# Designing a minibinder for bacterial type III pantothenate kinase

Target, type III pantothenate kinase: MILVIDIGNTNIVLGVYEGDKLLHNWRLSTSRQSTTDEYGVMIYNLFTMTKLSVKDIEGVILSSVVPPIMHTMEMLCKKYLNKAPLIVGPGVKTGLNIRIENPREVGADRIVNAVAAIELYGGLKPLVVVDFGTATTFDVIDVKGNYIGGAIVPGIGISTEALYQRAAKLPRIELTKPKSVIGRNTVHSMQAGIIFGYAGQVDGIVDRITNEVGAEPTVIATGGMAELIASESRTIDTTNPLLTLEGLRLIYNRNKL

Starting binder: DDDDALEPEIFRVPDRRDRRKRNFYLARYNRNTLEADVYRMDMNLRDGSADYTYLETLRAGENTADPIQTLAQRAIRRLEAQ

Modelled complex:
């Protein structure tokens, strides 16, 4: 079995694969202040809850956009799993051709998603990956499988929190889809603007990508908000909440000996 | 028991009185009931074990975006207010 770890700004997501089958996945909140041993106890207890043994892990792959936590998690893998992890970065075989001005500036998470998207959804059409994470990202893959660029906007969580933090008299809200785009109270107005606004943002950006690449892409959405936004988007073709974990599995397999 | 429907998340809440103190919690979200049981997680760093104390059950609505994250954030805010 292999352990795949996606270290994000908000969450650390873990998956255990046996071959191509995901057996379990877990979420930890990201904390720069947590120690190797604290994360070790968390992971040990998650394994125990699912009747897995750490000794059954034959290899580990990490992806991180948070450098201090990458080091902490690398030490965890060595101490608690007795494995040196494969870290997504320079020198790792991804199979992805990156055709932008500075390929090294593309975050590991976007590379991992692109690798998975090509494998699972690649064909005769361009691909667009929409990831509703801390940022909302659009990543464009041409018909030849080249990563050709994308767009980045503030994520839904950042936008929602900014309204609460920066606007007088606006409450903190939980995001639910209201019945109507015309909200009849402040909470419903904020919910409608965020949910329907992000669906419209996706459609508007995908329309511009379609015109620029000259063909209708396959649009794959991922991230915790993907299903709700997809229900209101006309351009999202499918959702895959496990896209990043699949990408990590694929990259691990390209690099194991 | 429907273990396949349970989605655990471990999260940390900063202590309002001592920001260096680390308080860990477990939320176990059930996709079928739309509920999360929240526990305080007391770590033993010497042997790697943890003790869990049930605190409360939280419920998401059917139209709640990202219910795991929403319930975890609700729990964090309630615990920070204590």

Nothing here has been assayed; every structure and every effect on binding is a model's prediction.

## 1. Arg12Lys/Arg74Leu/Arg77Tyr

Benchmarked against the starting binder, our first working design, Arg12Lys/Arg74Leu/Arg77Tyr ranks far lower for predicted binding. In the binder's first strand, Lys12 trades a hydrogen bond to target Gln33 for one to Ser31. In its helix, both replaced arginines lose salt bridges to target Glu174, and a nearby binder loop loses its backbone bonds to target Leu175 and Lys177. Leaving Glu174 without positive partners may be costly, though no replacement is tested alone.

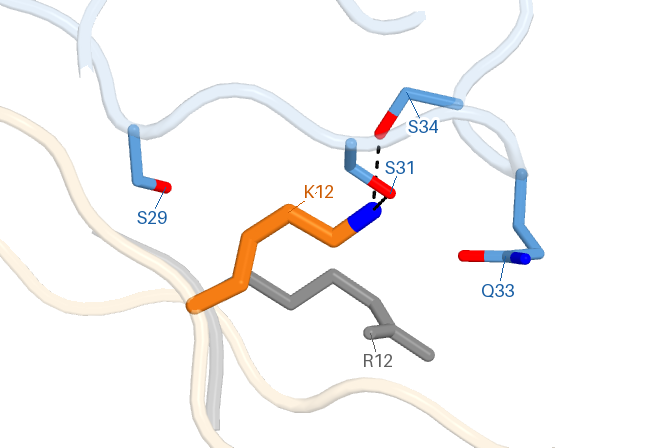
Binder Arg12Lys, old side chain gray and new orange, with target Ser29, Ser31, Gln33 and Ser34 in blue. Only one of the repeated predictions is pictured each time, with dashes for its possible hydrogen bonds; the text goes by what most predictions agree on, which may be fewer bonds.

## 2. Pro8Arg

If Pro8Arg is introduced, predicted binding stays about the same. This first-strand residue still rests against target Trp26 and Leu46. Unlike proline, arginine has a backbone NH to donate, and a backbone hydrogen bond to target Arg27 appears. That brings no clear gain, and the starting binder stays.

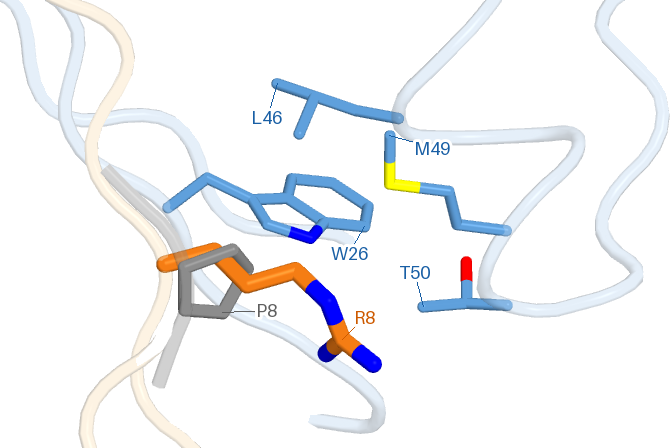
Pro8Arg beside target Trp26, Leu46, Met49 and Thr50.

## 3. Pro8Arg/Phe24Tyr/Ile76Thr

Here we model Pro8Arg/Phe24Tyr/Ile76Thr, and it appears to enhance binding. Arg8 behaves as before. In the binder's second strand, Tyr24 keeps the ring's contact with target Glu38 and Met42 while adding hydrogen bonds to Ser34 and Glu38. Binder position 76, in the helix, makes no lasting contact either way. The tyrosine hydroxyl is a plausible but unisolated source of the gain. All three replacements enter the working design.

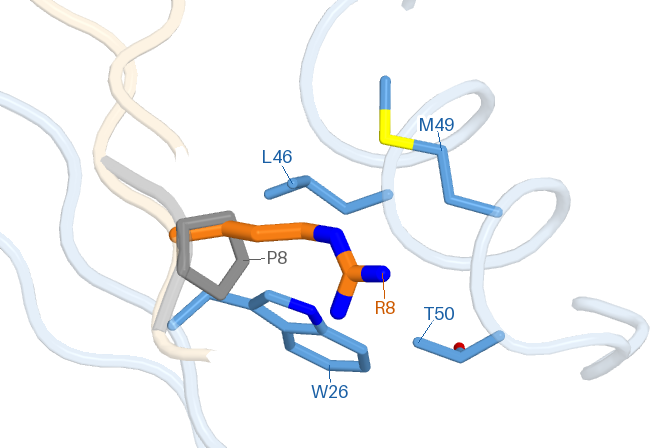
Pro8Arg in this combination, with target Trp26, Leu46, Met49 and Thr50.

## 4. Arg22Leu/Gly61Lys/Asn63Gly

In the modeled complex, Arg22Leu/Gly61Lys/Asn63Gly binds far less favorably than the working design. Leu22, in the second strand, touches target Gln33 but cannot keep arginine's salt bridge to Glu38. In the binder loop, Lys61 only grazes target Thr176, and Gly63 loses the backbone bond to Lys177. Two separate patches are disturbed, so either could be responsible.

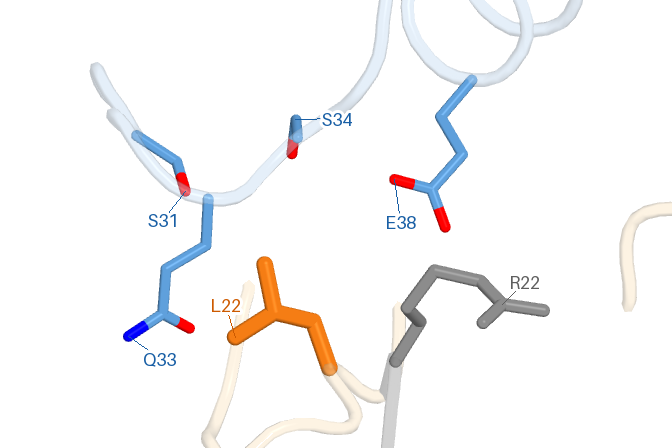
Arg22Leu near target Ser31, Gln33, Ser34 and Glu38.

## 5. Arg22Leu

Set against the working design, Arg22Leu alone ranks far lower for predicted binding. The salt bridge to target Glu38 disappears, and leucine finds no stable partner. Hydrogen bonds from binder Arg12 to target Gln33 and binder Tyr52 to target Asn45 also go. This replacement could account for the previous loss by itself, and it suggests that the charge pair helps seat the binder's sheet.

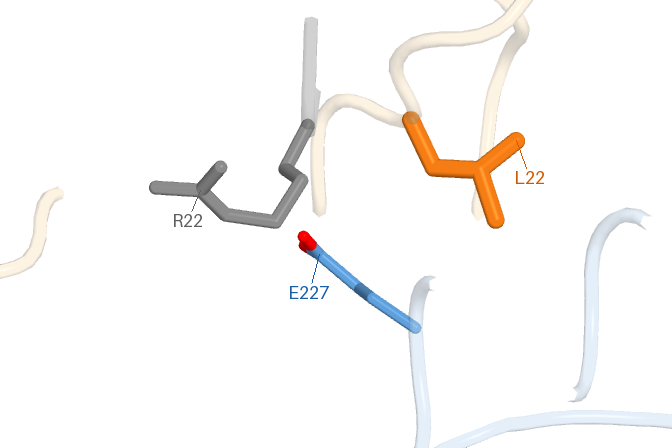
Arg22Leu with target Glu227, the old binder laid onto the new pose.

## 6. Thr64Trp

With Thr64Trp in the binder loop, binding is expected to weaken. Threonine lies against target Thr176, whereas tryptophan meets Glu174. Binder Asn63 loses its backbone bond to target Lys177, and binder Thr70 loses contact with Glu174. The bulky ring probably disturbs a loop that works through close backbone pairing.

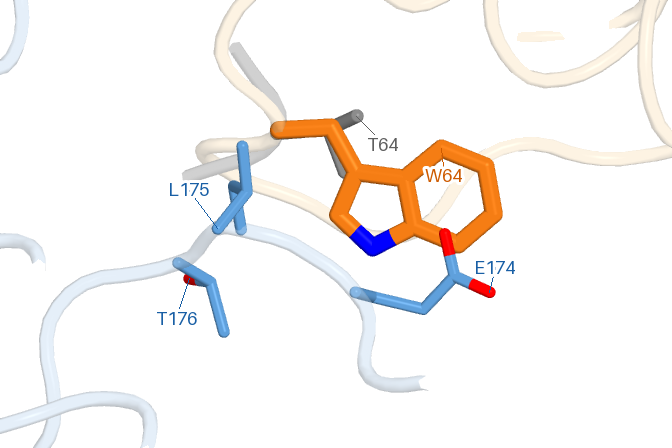
Thr64Trp beside target Glu174, Leu175 and Thr176.

## 7. Ile10Tyr/Tyr24Ala/Leu45Phe

Modeling Ile10Tyr/Tyr24Ala/Leu45Phe suggests severely impaired binding. The variant cannot be placed reliably, so we can only consider the old contacts. Binder Ile10 pairs its backbone with target Arg27 and Ser29 and nestles among Leu28, Met42 and Leu46, while binder Leu45, in a loop, touches target Glu38. Larger rings may crowd these sites, and Ala24 lacks both the ring and the hydroxyl of tyrosine. Their shares of the loss cannot be separated.

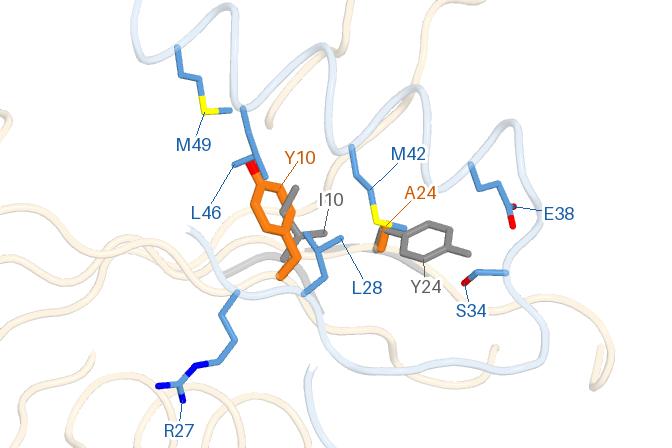
Ile10Tyr and Tyr24Ala laid onto the earlier pose, with target Arg27, Leu28, Ser34, Glu38, Met42 and Leu46.

## 8. Arg8Gln/Glu9Asn/Ile68Val

In the computed complex, Arg8Gln/Glu9Asn/Ile68Val binds about as favorably as the working design, which stays. Gln8 keeps its contact with target Trp26 and backbone bond to Arg27, but leaves Leu46. Asn9 still lies against Arg27 without glutamate's salt bridge. In the binder helix, Val68 brushes Arg27 as isoleucine does. The salt bridge from position 9 seems dispensable.

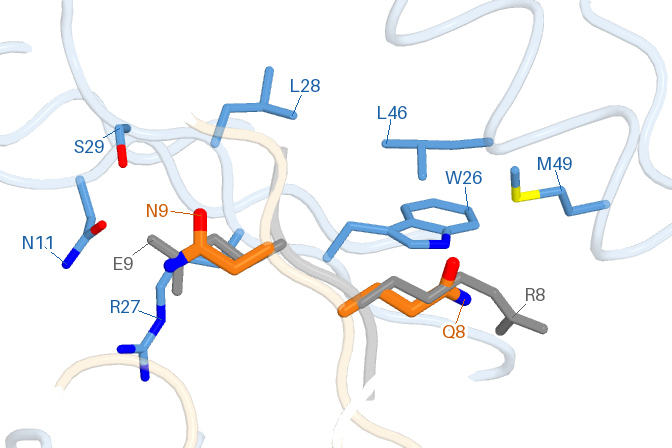
Arg8Gln and Glu9Asn near target Trp26, Arg27, Leu28, Ser29 and Leu46.

## 9. Arg8Met/Ala65Val/Asp66Asn

Compared with the working design, Arg8Met/Ala65Val/Asp66Asn ranks about equally for predicted binding and is not kept. Met8 extends its reach to target Met49. In the binder loop, Val65 preserves alanine's backbone bond to target Leu175 and its contacts with Leu175, Met225 and Leu228. Asn66 gives up a salt bridge to target Arg27, and binder Asn63 loses its bond to target Lys177. These changes may be individually small or may offset one another.

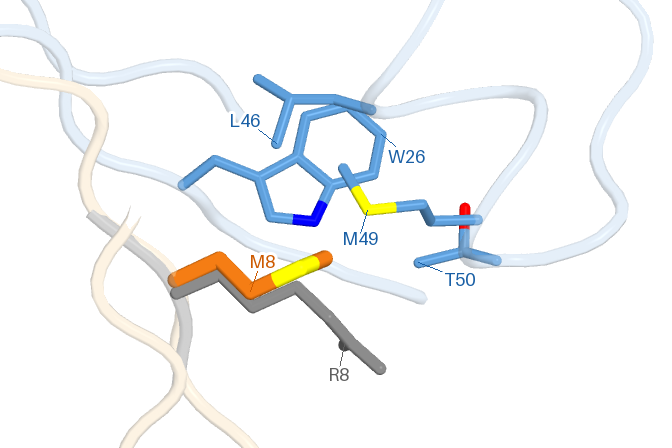
Arg8Met beside target Trp26, Leu46, Met49 and Thr50.

## 10. Phe11His/Tyr52Thr/Gln69Asp

Introducing Phe11His/Tyr52Thr/Gln69Asp is predicted to weaken binding. Binder positions 11 and 69 only skim the target before and after. In the fourth strand, Thr52 still touches target Met49 but loses tyrosine's hydrogen bond to Asn45. Binder Tyr24 and Arg12 also lose bonds to target Ser34 and Gln33, respectively. Shrinking residue 52 may loosen the sheet's fit, although the other replacements could contribute.

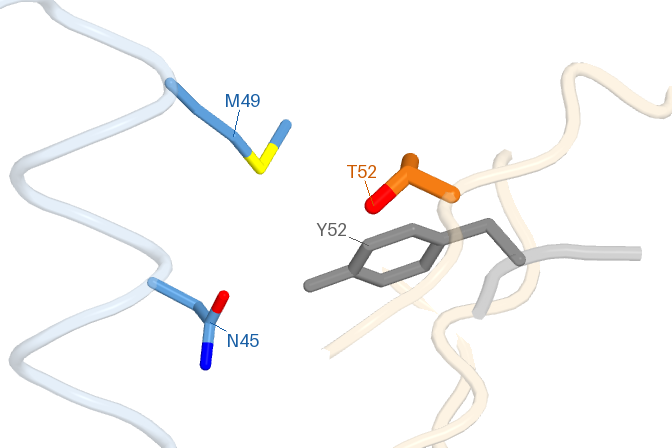
Tyr52Thr beside target Asn45 and Met49.

## 11. Tyr24Ser

The model now carries Tyr24Ser, which appears to impair binding severely and leaves no trustworthy placement. Serine retains a hydroxyl but is probably too short to reach target Ser34 and Glu38 or to cover Met42. Phenylalanine supports a bound pose here, while the serine and alanine variants do not, so the ring's bulk seems to be the main requirement.

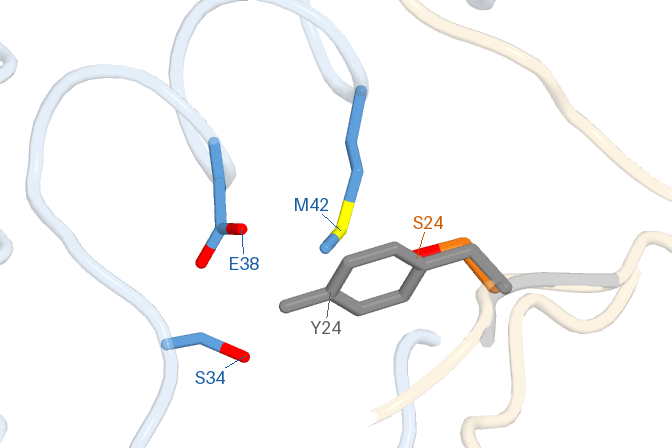
Tyr24Ser laid onto the earlier pose, with target Ser34, Glu38 and Met42.

## 12. Arg22Val/Met43Ile/Ala65Ser

Modeled with the target, Arg22Val/Met43Ile/Ala65Ser binds far less favorably than the working design, and its position is uncertain. Valine cannot form the salt bridge to target Glu38. Ile43 puts a branched side chain in the third strand, where flexible methionine fits against target Glu38, Val41 and Met42. Ser65 brings a hydroxyl to a nonpolar patch. Given the Arg22Leu result, the missing arginine may be explanation enough.

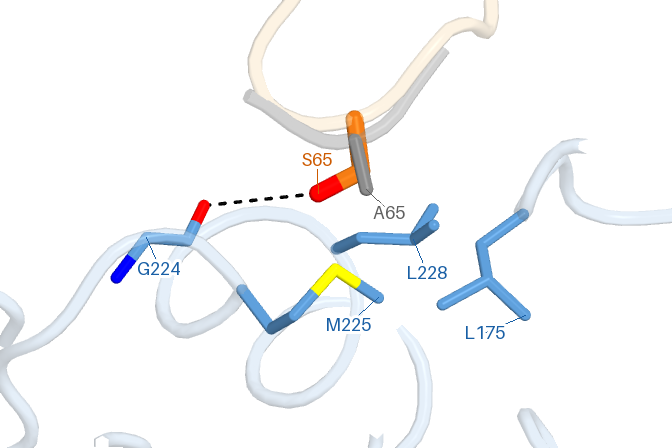
Ala65Ser near target Leu175, Gly224, Met225 and Leu228.

## 13. Gly48Leu

Ranked beside the working design, Gly48Leu comes out about level for predicted binding. This fourth-strand residue keeps its backbone hydrogen bond to target Asn45 and gains contacts with Val41, Tyr44 and Tyr80. The contacts do not explain why the added surface brings no benefit. Glycine stays.

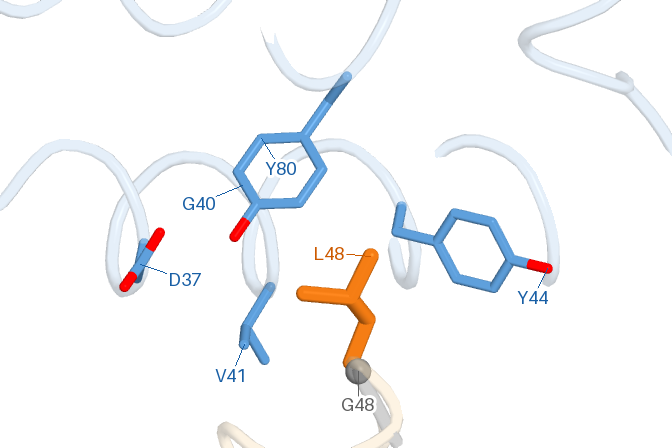
Gly48Leu among target Asp37, Gly40, Val41, Tyr44 and Tyr80.

## 14. Glu9Ile

If Glu9Ile is introduced, binding is predicted to improve. Isoleucine stays against target Arg27 but gives up the salt bridge, and binder Arg8 loses contact with target Leu46. The contacts alone do not explain the gain. Isoleucine favors strand conformations and can cover the hydrocarbon part of arginine, perhaps better than glutamate or the asparagine tried earlier. It joins the working design.

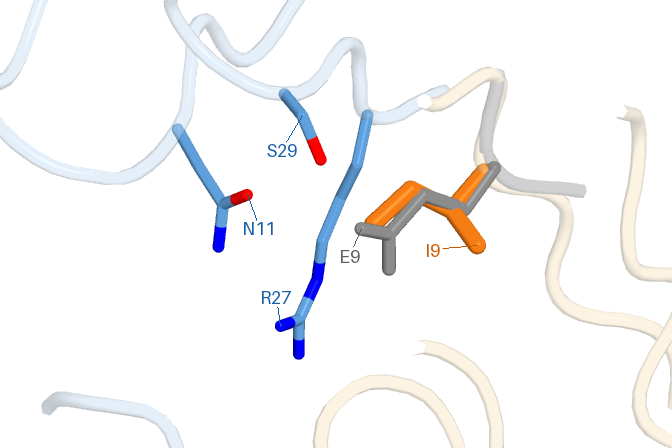
Glu9Ile beside target Asn11, Arg27 and Ser29.

## 15. Leu26Gly/Tyr52Lys/Ala65Leu

In this case we model Leu26Gly/Tyr52Lys/Ala65Leu, and it appears to impair binding greatly. Gly26, in the second strand, loses leucine's contact with target Met49. Lys52 still touches Met49 but drops the hydrogen bond to Asn45. Leu65 keeps alanine's contacts and also reaches target Ile156, Ile195 and Ile229. Glycine may destabilize the binder's sheet while uncovering Met49, and any benefit from Leu65 is hidden in the combination.

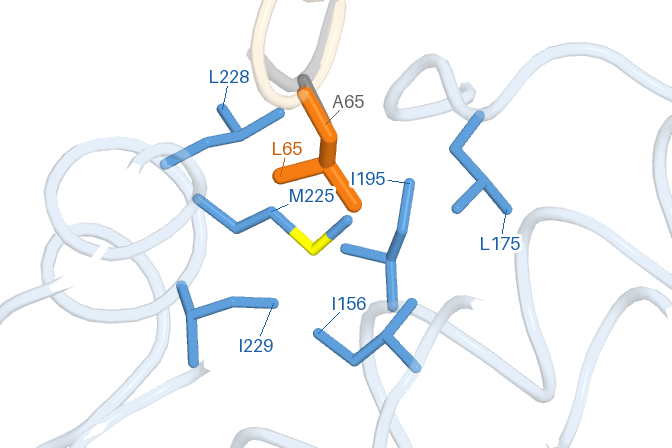
Ala65Leu among target Ile156, Leu175, Ile195, Met225, Leu228 and Ile229.

## 16. Met43Glu/Leu45Met/Ala50Lys

In the prediction, Met43Glu/Leu45Met/Ala50Lys binds far less favorably than the working design, with no dependable pose to inspect. Glu43 would put a negative charge beside target Glu38 and the nonpolar Val41 and Met42, a likely mismatch. Met45 replaces a leucine lying against target Asp37 and Glu38, and Lys50 adds bulk where the binder backbone bonds to target Asn45. Any of them could contribute.

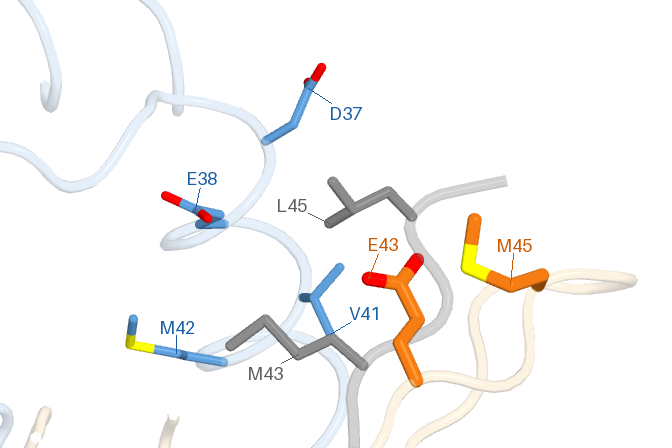
Met43Glu and Leu45Met laid onto the earlier pose, with target Asp37, Glu38, Val41 and Met42.

## 17. Arg12Pro/Tyr52Phe/Ile68Leu

Benchmarked against the working design, Arg12Pro/Tyr52Phe/Ile68Leu ranks higher for predicted binding. Pro12 gives up the hydrogen bond to target Gln33 and only grazes Ser29 and Ser31. Phe52 loses its hydrogen bond to target Asn45 but lies against both Asn45 and Met49. Leu68 meets target Arg27 more fully, and binder Ile9 gains contact with target Leu28. Closer nonpolar contact may outweigh the lost bonds, though no single replacement can be credited. All three are carried forward.

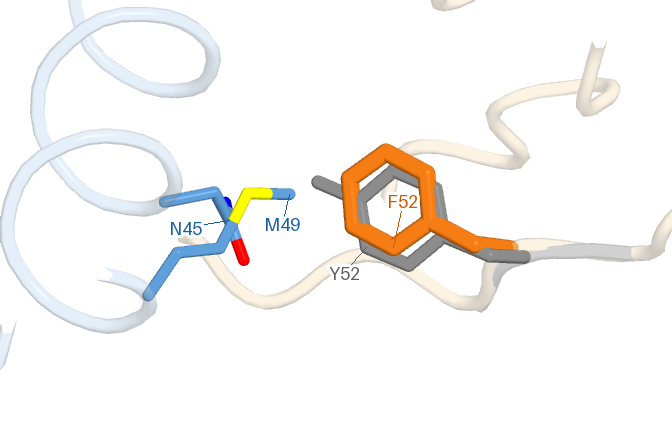
Tyr52Phe beside target Asn45 and Met49.

## 18. Met41Thr

With Met41Thr in the binder's third strand, binding is expected to weaken. Methionine spans target Val41, Met42 and Asn45, whereas threonine makes no persistent contact. Binder Phe52 also loses touch with Asn45. The shorter side chain probably leaves a gap against the target helix, and methionine stays.

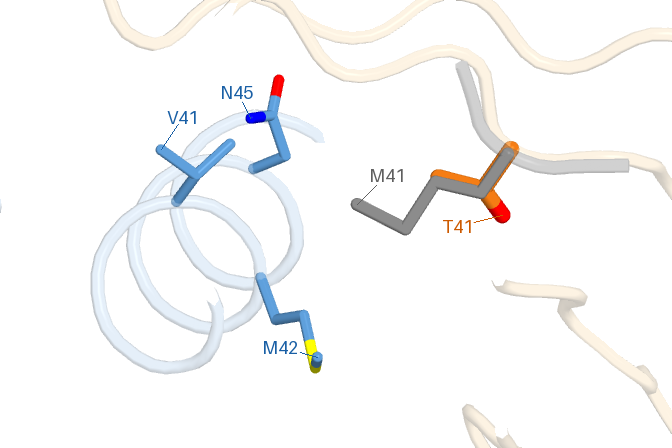
Met41Thr near target Val41, Met42 and Asn45.

## What this target wants from a binder

The best design is design 17, which carries Pro8Arg/Glu9Ile/Arg12Pro/Phe24Tyr/Tyr52Phe/Ile68Leu/Ile76Thr and is predicted to bind far better than the starting binder.

Final binder: DDDDALERIIFPVPDRRDRRKRNYYLARYNRNTLEADVYRMDMNLRDGSADFTYLETLRAGENTADPLQTLAQRATRRLEAQ

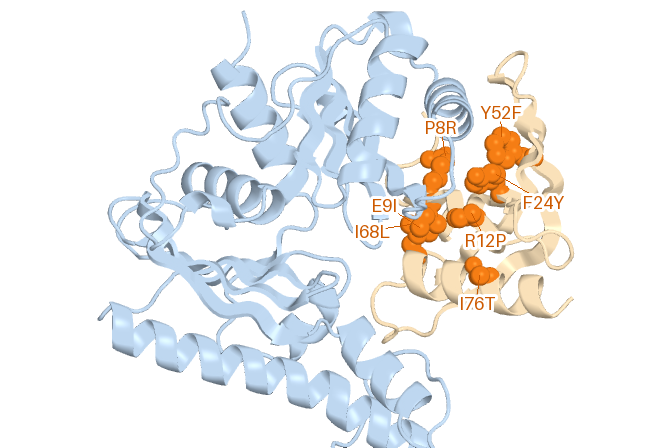
The final complex, target pale blue and binder pale orange, with side chains that differ from the start as orange spheres.

The predictions favor a binder sheet that pairs with the target's strand and covers the adjacent helix. Binder Ile10 bonds through its backbone to target Arg27 and Ser29, and nonpolar Ile9 suits the surface of Arg27. Target Glu38 calls for arginine at binder position 22 and an aromatic ring at 24, with tyrosine in the best design. Long or bulky nonpolar residues, binder Met41, Met43, Leu26 and Phe52, cover the helix from target Val41 to Met49. Of these, only Met41 is tested alone.

At the second patch, the predictions favor preserving the loop in which binder Asn63 and Ala65 bond to the backbone of target Lys177 and Leu175. Binder Arg74 and Arg77 pair with target Glu174, though the evidence for keeping them comes from a combined replacement.

Binder positions 8 and 48 appear tolerant. The clearest things to avoid are losing the charge at 22, shrinking 24 or 41, and putting tryptophan at 64. An acid at 43 and glycine at 26 are also suspect. Extra contacts alone do not assure better predicted binding, and a salt bridge that seems essential at one position can be expendable at another.